# Designing a nanobody against PhoB3

The target is the PhoB3 protein from Cytophagales.

Target sequence: MMSENYHVLFIDEDVFIRNILRHTLSAEFTITTLPNGIEAMSWLEQGHEPDIIVTELKLPHLDGRELIQLVRGSNLFGHIPILVLSVVDDSATRIDCLDRGADGYINKPFNPMEVRAKIRAILRRTQPSTASLVASY

Starting nanobody, numbered sequentially along the chain: QWQLVESGGGLVQAGGSLRLSCTASGFTISTYSNGWYRQTAGNEREWVAFINYDGRAFYADSVKGRFTISRDNAKNTVYLQMNSLKPEDTAVYYCATEDRNIVDGISWGQGTPVTVSS

Predicted structure:
Amino acid sequence: MMSENYHVLFIDEDVFIRNILRHTLSAEFTITTLPNGIEAMSWLEQGHEPDIIVTELKLPHLDGRELIQLVRGSNLFGHIPILVLSVVDDSATRIDCLDRGADGYINKPFNPMEVRAKIRAILRRTQPSTASLVASY
Amino acid sequence: QWQLVESGGGLVQAGGSLRLSCTASGFTISTYSNGWYRQTAGNEREWVAFINYDGRAFYADSVKGRFTISRDNAKNTVYLQMNSLKPEDTAVYYCATEDRNIVDGISWGQGTPVTVSS
């Protein structure tokens, strides 16, 4: 199966961060940016299936920890890898996000190229397949 | 009508300092994220620094430790203090602010040129 442009869903309320990541990622990925968790869940529930979700934790209305829980509880999109990119910088929060099912965590401030490298790394290990593969180790 | 007016650019020797100012009219600057981009001839604008609506500052790696962004809400103004300037900092600097009328929109000032001589 060939996939030349993986689709990244990026969620952050800050337009500058969304624009910086859109610029950095758009040469290699299809990117959808949304400003909050409510719009992100609505977009997913419309049947869009990104290859990876990148989310801030501090979001209005539906925060990123709640978003992780809702995604992971879904039969439709619960398998999608999640990378957290957040200003929240305490060990307990980082551990909680990973325990809830996040696949990675980057603290802000960040290097946009490092974010791109982390996305590539996660996709290499969790890439969806049309062939059903039982675990490989 | 929303307007952003930059000032403070000019010619400076390497190692010197400049302070750019961007004054907003028609809206309250602290309600939005604001920042600075710069552009050299033949290249896309690149971000330099921004300050989000809750006051947290972010910097491009190329300027960290040399540039400081700040905001004076009483004057409706955002500043970029540029220290230890290098010839590579030569560019037109643009003030930018979030434009919530456009999805992922940014409104721009007219630009203020900065030249750093070696």
């Amino acid at each position: 199966m060939m996939s030349e442009n993986y689709h990244v869903l990026f969620i952050d309320e800050d337009v500058f961060i969304r624009n910086i990541l859109r610029h950095t990622l758009s040469a290699e990925f299809t990117i959808t940016t949304l400003p909050n968790g409510i719009e992100a869940m609505s977009w997913l529930e419309q049947g869009h299936e990104p290859d990876i979700i990148v989310t801030e934790l501090k979001l209005p209305h539906l925060d990123g920890r709640e978003l992780i829980q809702l995604v992971r509880g879904s039969n439709l999109f619960g398998h999608i890898p999640i990378l957290v990119l957040s200003v929240v910088d305490d060990s307990a929060t980082r551990i909680d996000c990973l325990d809830r099912g996040a696949d990675g965590y980057i603290n802000k401030p960040f290097n946009p190229m490092e974010v791109r490298a982390k996305i590539r790394a996660i996709l290499r290990r969790t890439q969806p397949s049309t062939a059903s593969l039982v675990a490989s180790y | 009508q929303w307007q952003l007016v930059e000032s403070g650019g000019g010619l400076v020797q390497a190692g010197g300092s400049l302070r750019l100012s961007c004054t907003a009219s028609g809206f309250t600057i602290s309600t939005y994220s604001n920042g600075w981009y710069r552009q050299t001839a033949g290249n896309e604008r690149e971000w330099v620094a921004f300050i989000n609506y809750d006051g947290r500052a972010f910097y491009a790696d190329s300027v960290k430790g040399r540039f400081t962004i700040s905001r004076d809400n009483a004057k409706n103004t955002v500043y970029l203090q540029m220290n230890s300037l290098k010839p590579e900092d030569t560019a037109v600097y643009y003030c930018a602010t979030e434009d919530r009328n456009i999805v992922d929109g940014i409104s721009w000032g007219q630009g203020t040129p900065v030249t750093v001589s070696s």

Every structure and every change in binding here comes from computation, not measurement.

## CDR1 and CDR2 near the target's Phe16

Q: Is N34D predicted to hurt or help binding?

A: It hurts badly. The binder's Asn34, in CDR1, only grazes the target's Phe16, and with aspartate there the complex cannot be modelled confidently. The position may tolerate charge poorly.

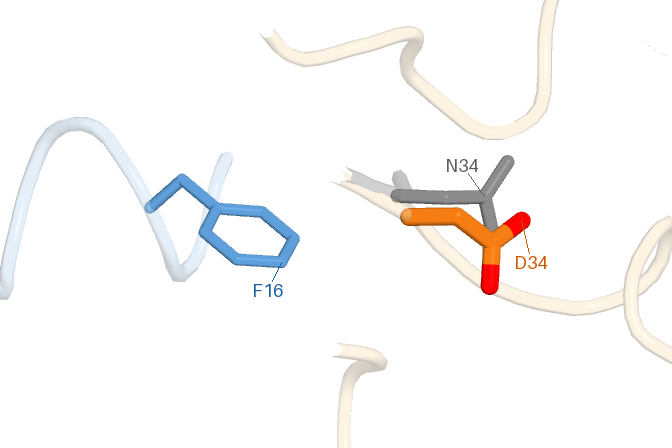
N34D beside the target's Phe16, with the old side chain gray, the new one orange and target residues blue. These views use one predicted model apiece and draw its polar contacts as dashes; the text counts only contacts that most of the models share.

Q: Assume N34M is introduced instead. Is binding predicted to drop?

A: No, it is predicted to rise, and this becomes the best design so far. Methionine also just brushes the target's Phe16, while the binder's Phe58 loses contact with the target's Ile17. These contacts do not explain the gain.

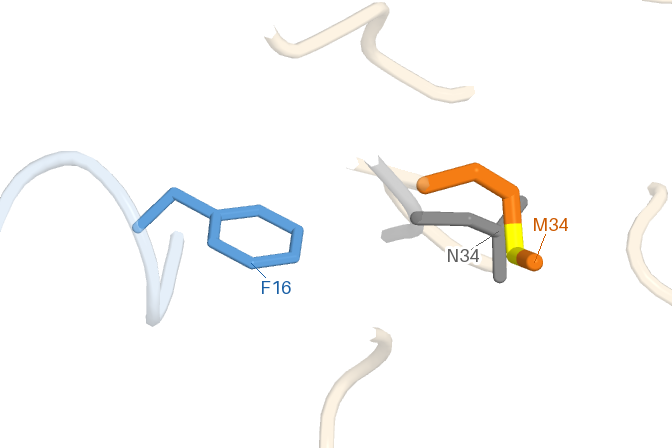
N34M beside the target's Phe16.

Q: If we add F50Y, do we lose predicted affinity?

A: Yes, it falls sharply. The binder's Phe50, in CDR2, rests against the target's helix residues Phe16, Ile17 and Ile20. Tyrosine gives no reliable pose, perhaps because its hydroxyl lacks room or a partner on this hydrophobic patch.

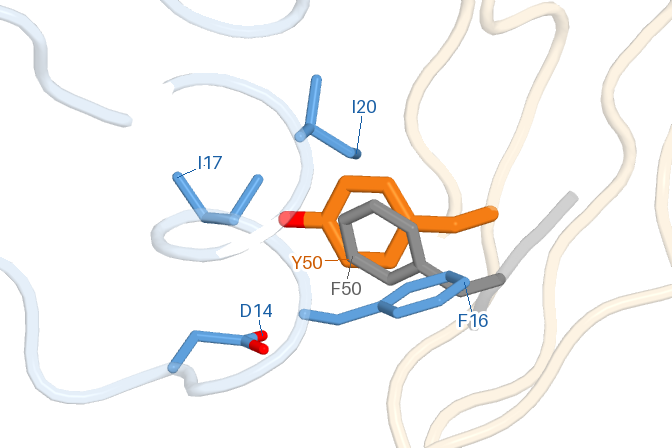
F50Y with the target's Asp14, Phe16, Ile17 and Ile20.

Q: After M34I, is the nanobody expected to bind worse than the best design so far?

A: Yes, far worse, so Met34 stays. Isoleucine still skims the target's Phe16. The binder's Phe58 regains the target's Ile17, but the binder's Asp104 loses its backbone hydrogen bond to the target's Asn19. Branching close to the backbone may shift the surrounding structure.

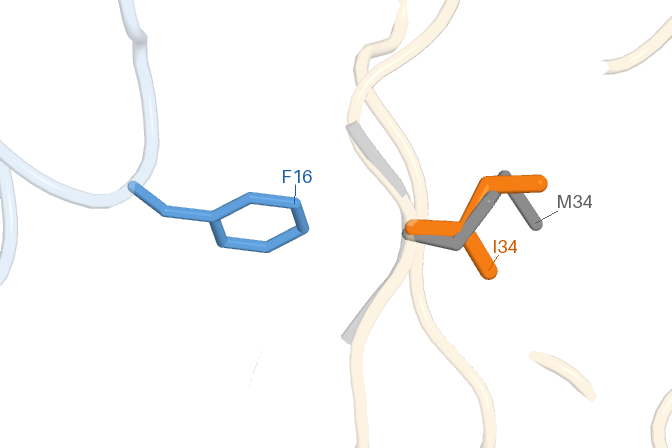
M34I beside the target's Phe16.

Q: Could you tell me whether S33T improves predicted affinity?

A: No, it drops steeply. The binder's Ser33, in CDR1, hydrogen-bonds to the target's Asp14 and lies against its Phe16. Threonine keeps a hydroxyl yet yields no trustworthy complex, suggesting there is no space for its extra methyl group.

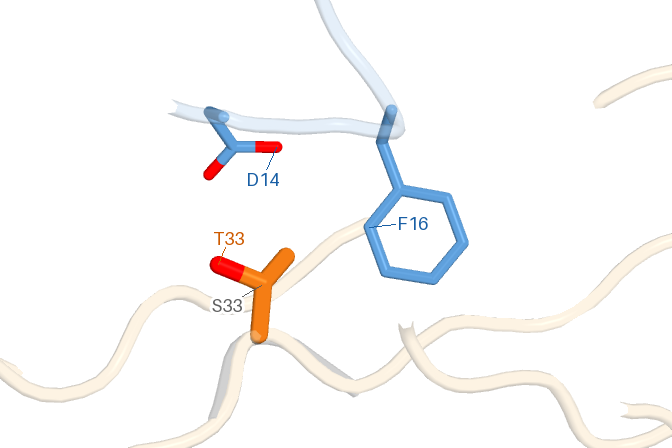
S33T laid onto the earlier design's pose, with the target's Asp14 and Phe16.

## CDR3 and CDR1 along the target's helix

Q: What does I106Y do to modelled binding?

A: It weakens it greatly. The binder's Ile106, in CDR3, sits against the target's Phe16 and Asn19. With tyrosine the nanobody cannot be placed confidently, possibly because this side chain is too long and polar at its tip.

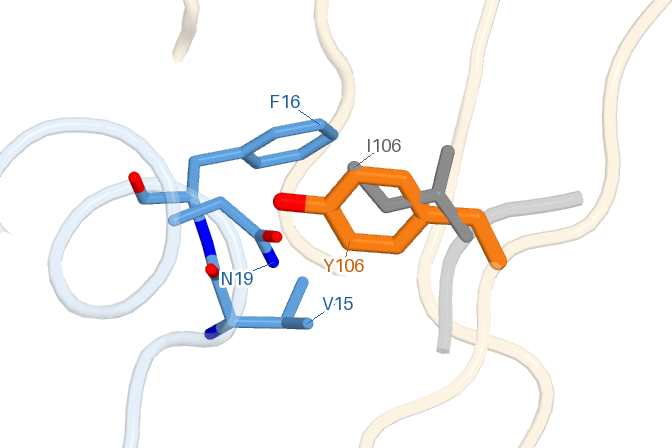
I106Y overlaid on the earlier pose, with the target's Val15, Phe16 and Asn19.

Q: Say whether G35T hurts or helps predicted binding.

A: It hurts severely. The binder's Gly35, in CDR1, makes only glancing contact with the target's Phe16, and threonine leaves no dependable pose. Having no side chain, glycine probably leaves space that the target's ring needs.

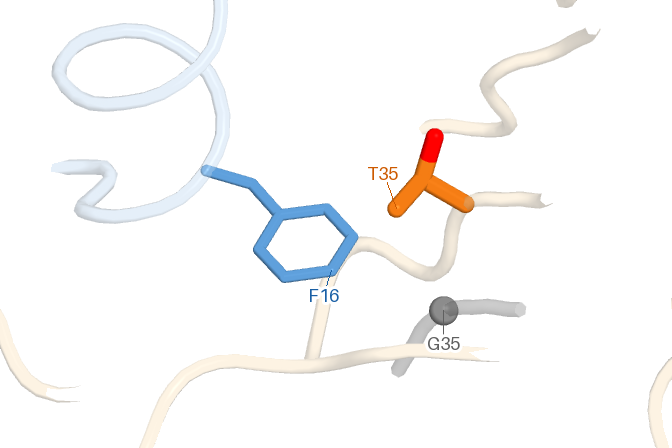
G35T beside the target's Phe16.

Q: Suppose we introduce I106L. Is binding predicted to drop?

A: No, it is predicted to rise, and the mutation is carried forward with N34M. The binder's Leu106 keeps contact with the target's Phe16 and trades its polar Asn19 for its nonpolar Val15. Moving the branch point seems to match the same hydrophobic bulk to a more suitable surface.

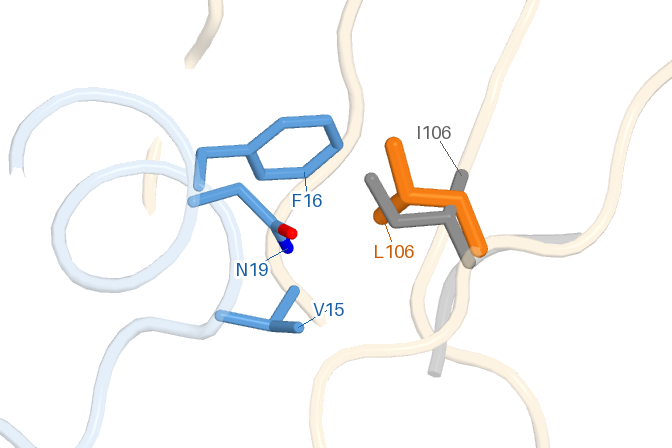
I106L with the target's Val15, Phe16 and Asn19.

## CDR2 and the target's Pro109 loop

Q: If we make F58Q, do we lose computed affinity?

A: No, we gain it, and the mutation is kept. The binder's Phe58 leans on the target's Lys108 and Pro109. Gln58 instead meets the target's Pro109 and Phe110 and hydrogen-bonds to the Phe110 backbone. An amide can satisfy a loop's exposed backbone as a phenyl ring cannot, which likely explains the gain.

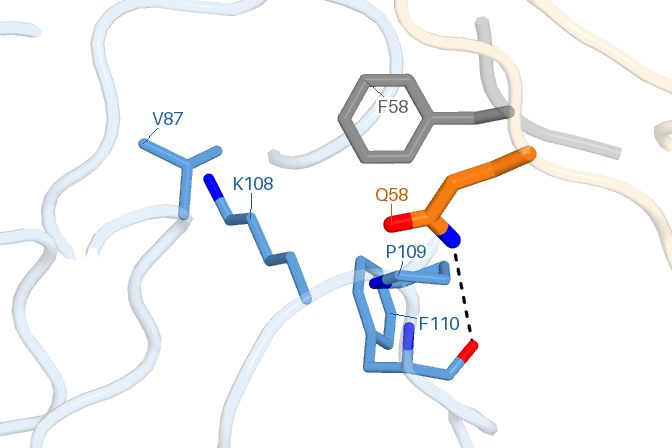
F58Q with the target's Val87, Lys108, Pro109 and Phe110.

## CDR3 and the target's Val15 to Arg22

Q: Is the D104K design predicted to bind worse than the best design so far?

A: Yes, much worse. The binder's Asp104 forms salt bridges with the target's Arg18 and Arg22, and hydrogen bonds with the target's Asn19 and Thr33. Lysine gives no convincing complex, presumably because it turns attraction to the arginines into repulsion.

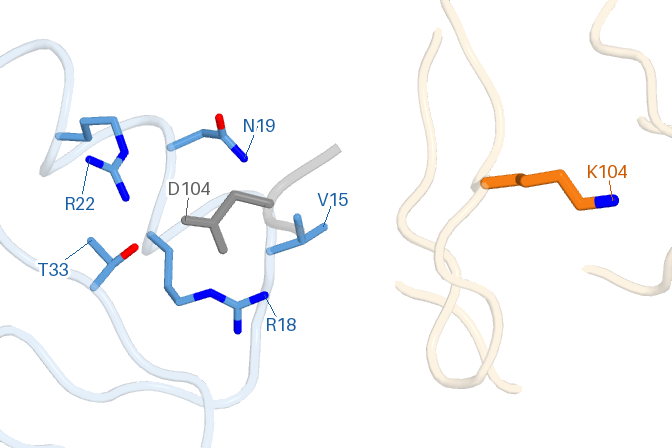
D104K overlaid on the earlier pose, with the target's Arg18, Asn19, Arg22 and Thr33.

Q: Would you tell me whether L106F improves modelled affinity?

A: No, it drops. Phenylalanine reaches the target's Asn19 as well as its Val15 and Phe16, and the binder's Tyr37 gains a hydrogen bond to Asn19. However, hydrogen bonds vanish between the binder's Glu44 and the target's His23, and between the binder's Asp104 backbone and Asn19. The larger ring may nudge the interface out of register.

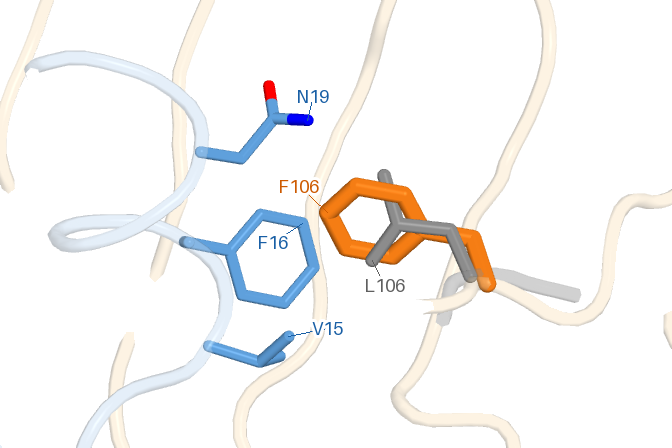
L106F with the target's Val15, Phe16 and Asn19.

Q: What does G105N do to binding?

A: Nothing notable; predicted binding holds steady, and the binder keeps Gly105. Both residues only skim the target's Val15. The binder's Asp104 gains packing against the target's Arg22, without evident benefit.

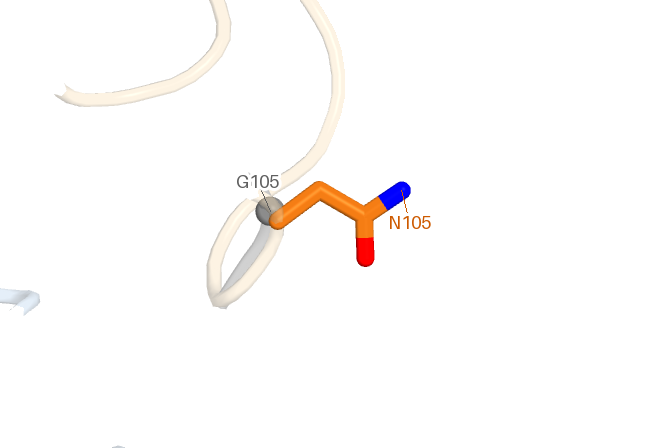
G105N, with no target residue near enough to be drawn.

Q: Is L106E expected to hurt or help binding?

A: It hurts greatly. The binder's Leu106 covers the target's Val15 and Phe16, whereas glutamate produces no reliable pose. Burying a charge against these nonpolar side chains is probably costly.

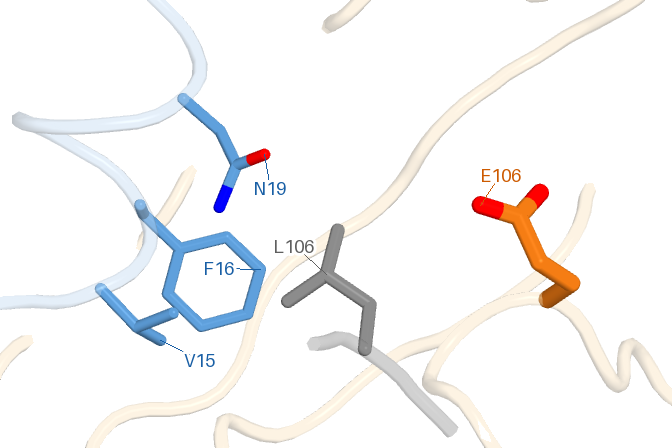
L106E overlaid on the earlier pose, with the target's Val15, Phe16 and Asn19.

## CDR2 at the target's loops, CDR3 at its helix

Q: Assume we introduce Q58I. Is binding predicted to drop?

A: Yes, by a wide margin, and no confident complex emerges. Isoleucine's side chain cannot reproduce the hydrogen bond from the binder's Gln58 to the target's Phe110 backbone. Phenylalanine lacks that bond too yet supports a pose, so isoleucine's branched shape may also matter.

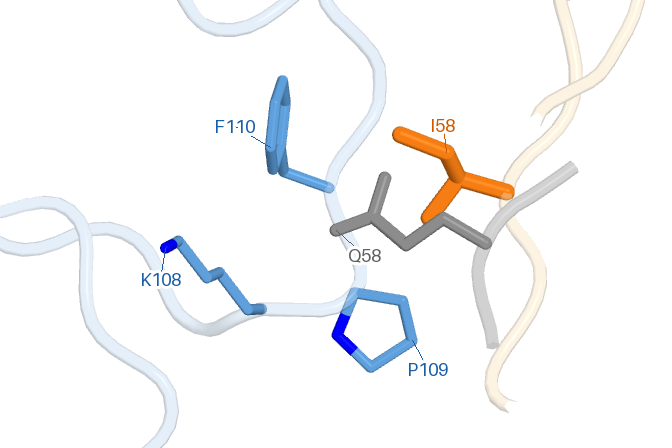
Q58I with the target's Lys108, Pro109 and Phe110.

Q: If we make E98D, do we lose affinity?

A: No, predicted affinity is about level, and the binder retains Glu98 in CDR3. Either acid lies against the target's Val15, so length seems unimportant. The binder's Glu44 loses its hydrogen bond to the target's His23 at no apparent cost.

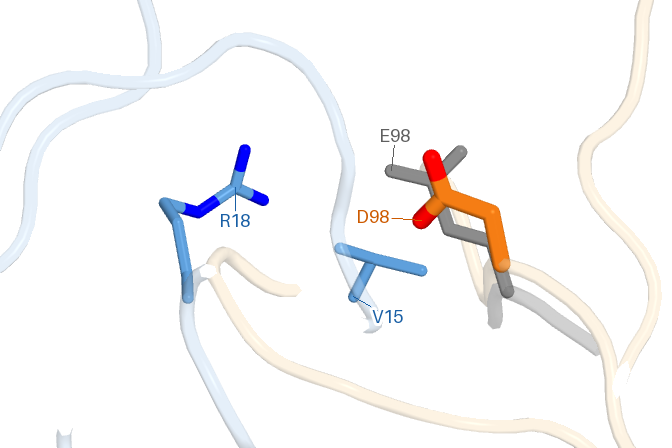
E98D with the target's Val15 and Arg18.

Q: After R56F, is the nanobody a worse binder than the best design so far?

A: No, it is predicted to bind better, and the mutation is kept. The binder's Arg56, in CDR2, touches the target's Val87, while Phe56 spreads across the target's Val87, Lys108 and Pro109. Broader packing probably helps, as may removing a positive charge near the target's Lys58. The bond from the binder's Glu44 to the target's His23 is lost here too.

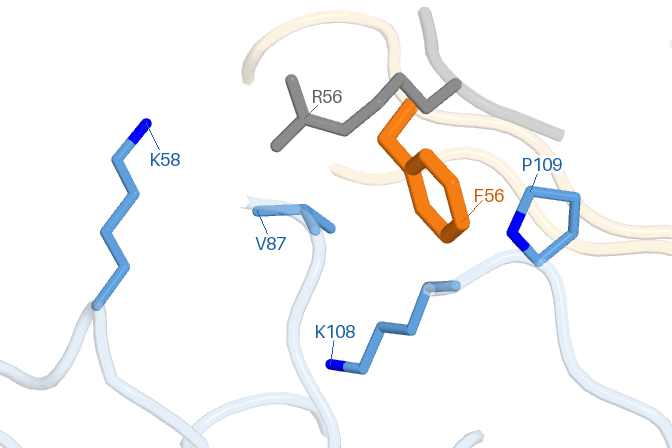
R56F with the target's Lys58, Val87, Lys108 and Pro109.

Q: Could you tell me whether F56Y improves affinity?

A: No, predicted affinity is steady, so the binder keeps Phe56. Tyrosine holds on to the target's Val87 and Lys108 but not its Pro109. Either aromatic ring appears to serve.

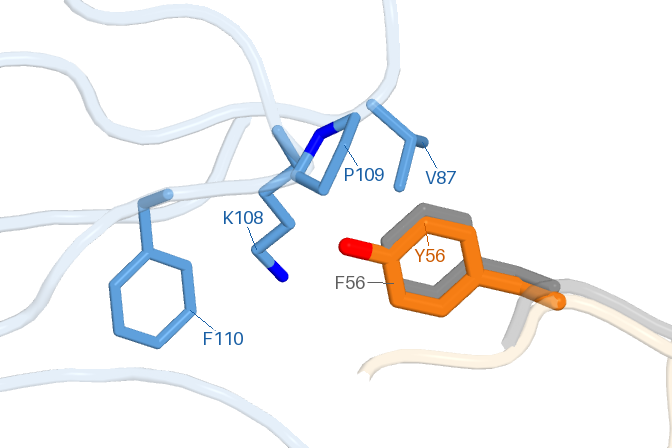
F56Y with the target's Val87, Lys108, Pro109 and Phe110.

## The whole interface

The best design overall carries N34M+R56F+F58Q+I106L. Its interface is modelled confidently, and it is predicted to bind far better than the starting nanobody.

Final sequence: QWQLVESGGGLVQAGGSLRLSCTASGFTISTYSMGWYRQTAGNEREWVAFINYDGFAQYADSVKGRFTISRDNAKNTVYLQMNSLKPEDTAVYYCATEDRNIVDGLSWGQGTPVTVSS

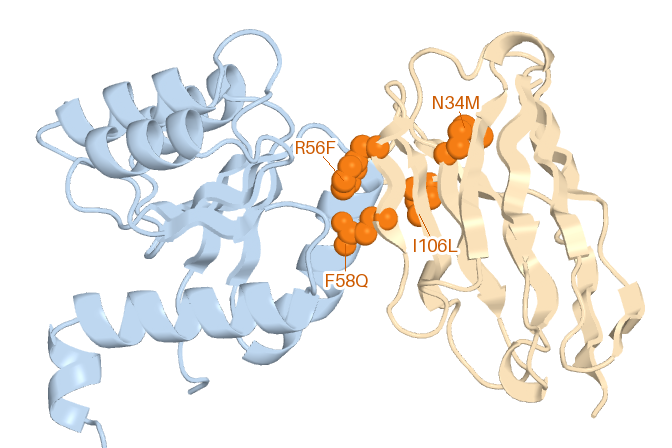
The final complex, with the target pale blue, the binder pale orange and side chains that differ from the start as orange spheres.

The predictions favor a snug, largely hydrophobic enclosure for the target's Phe16 and its helix neighbors, built from the binder's Tyr37, Trp47, Phe50, Ala96 and Leu106. Nearby, they favor small binder residues at Ser33 and Gly35, and methionine at 34 for reasons the contacts leave unclear.

Against the target's loops, they favor an aromatic ring at binder position 56 and glutamine at 58 to bond with the target's backbone. The binder's Asp104 supplies the negative charge that suits the target's Arg18 and Arg22. The binder's Tyr53, Asp54 and Asp61 add polar contacts with the target's Glu13, Lys58 and Asn111, though no design tests them.

On the binder, the predictions argue against extra bulk at 33 or 35, aspartate or isoleucine at 34, tyrosine at 50, isoleucine at 58, positive charge at 104, and aromatic or acidic residues at 106. Positions 98 and 105 tolerate the mutations tried.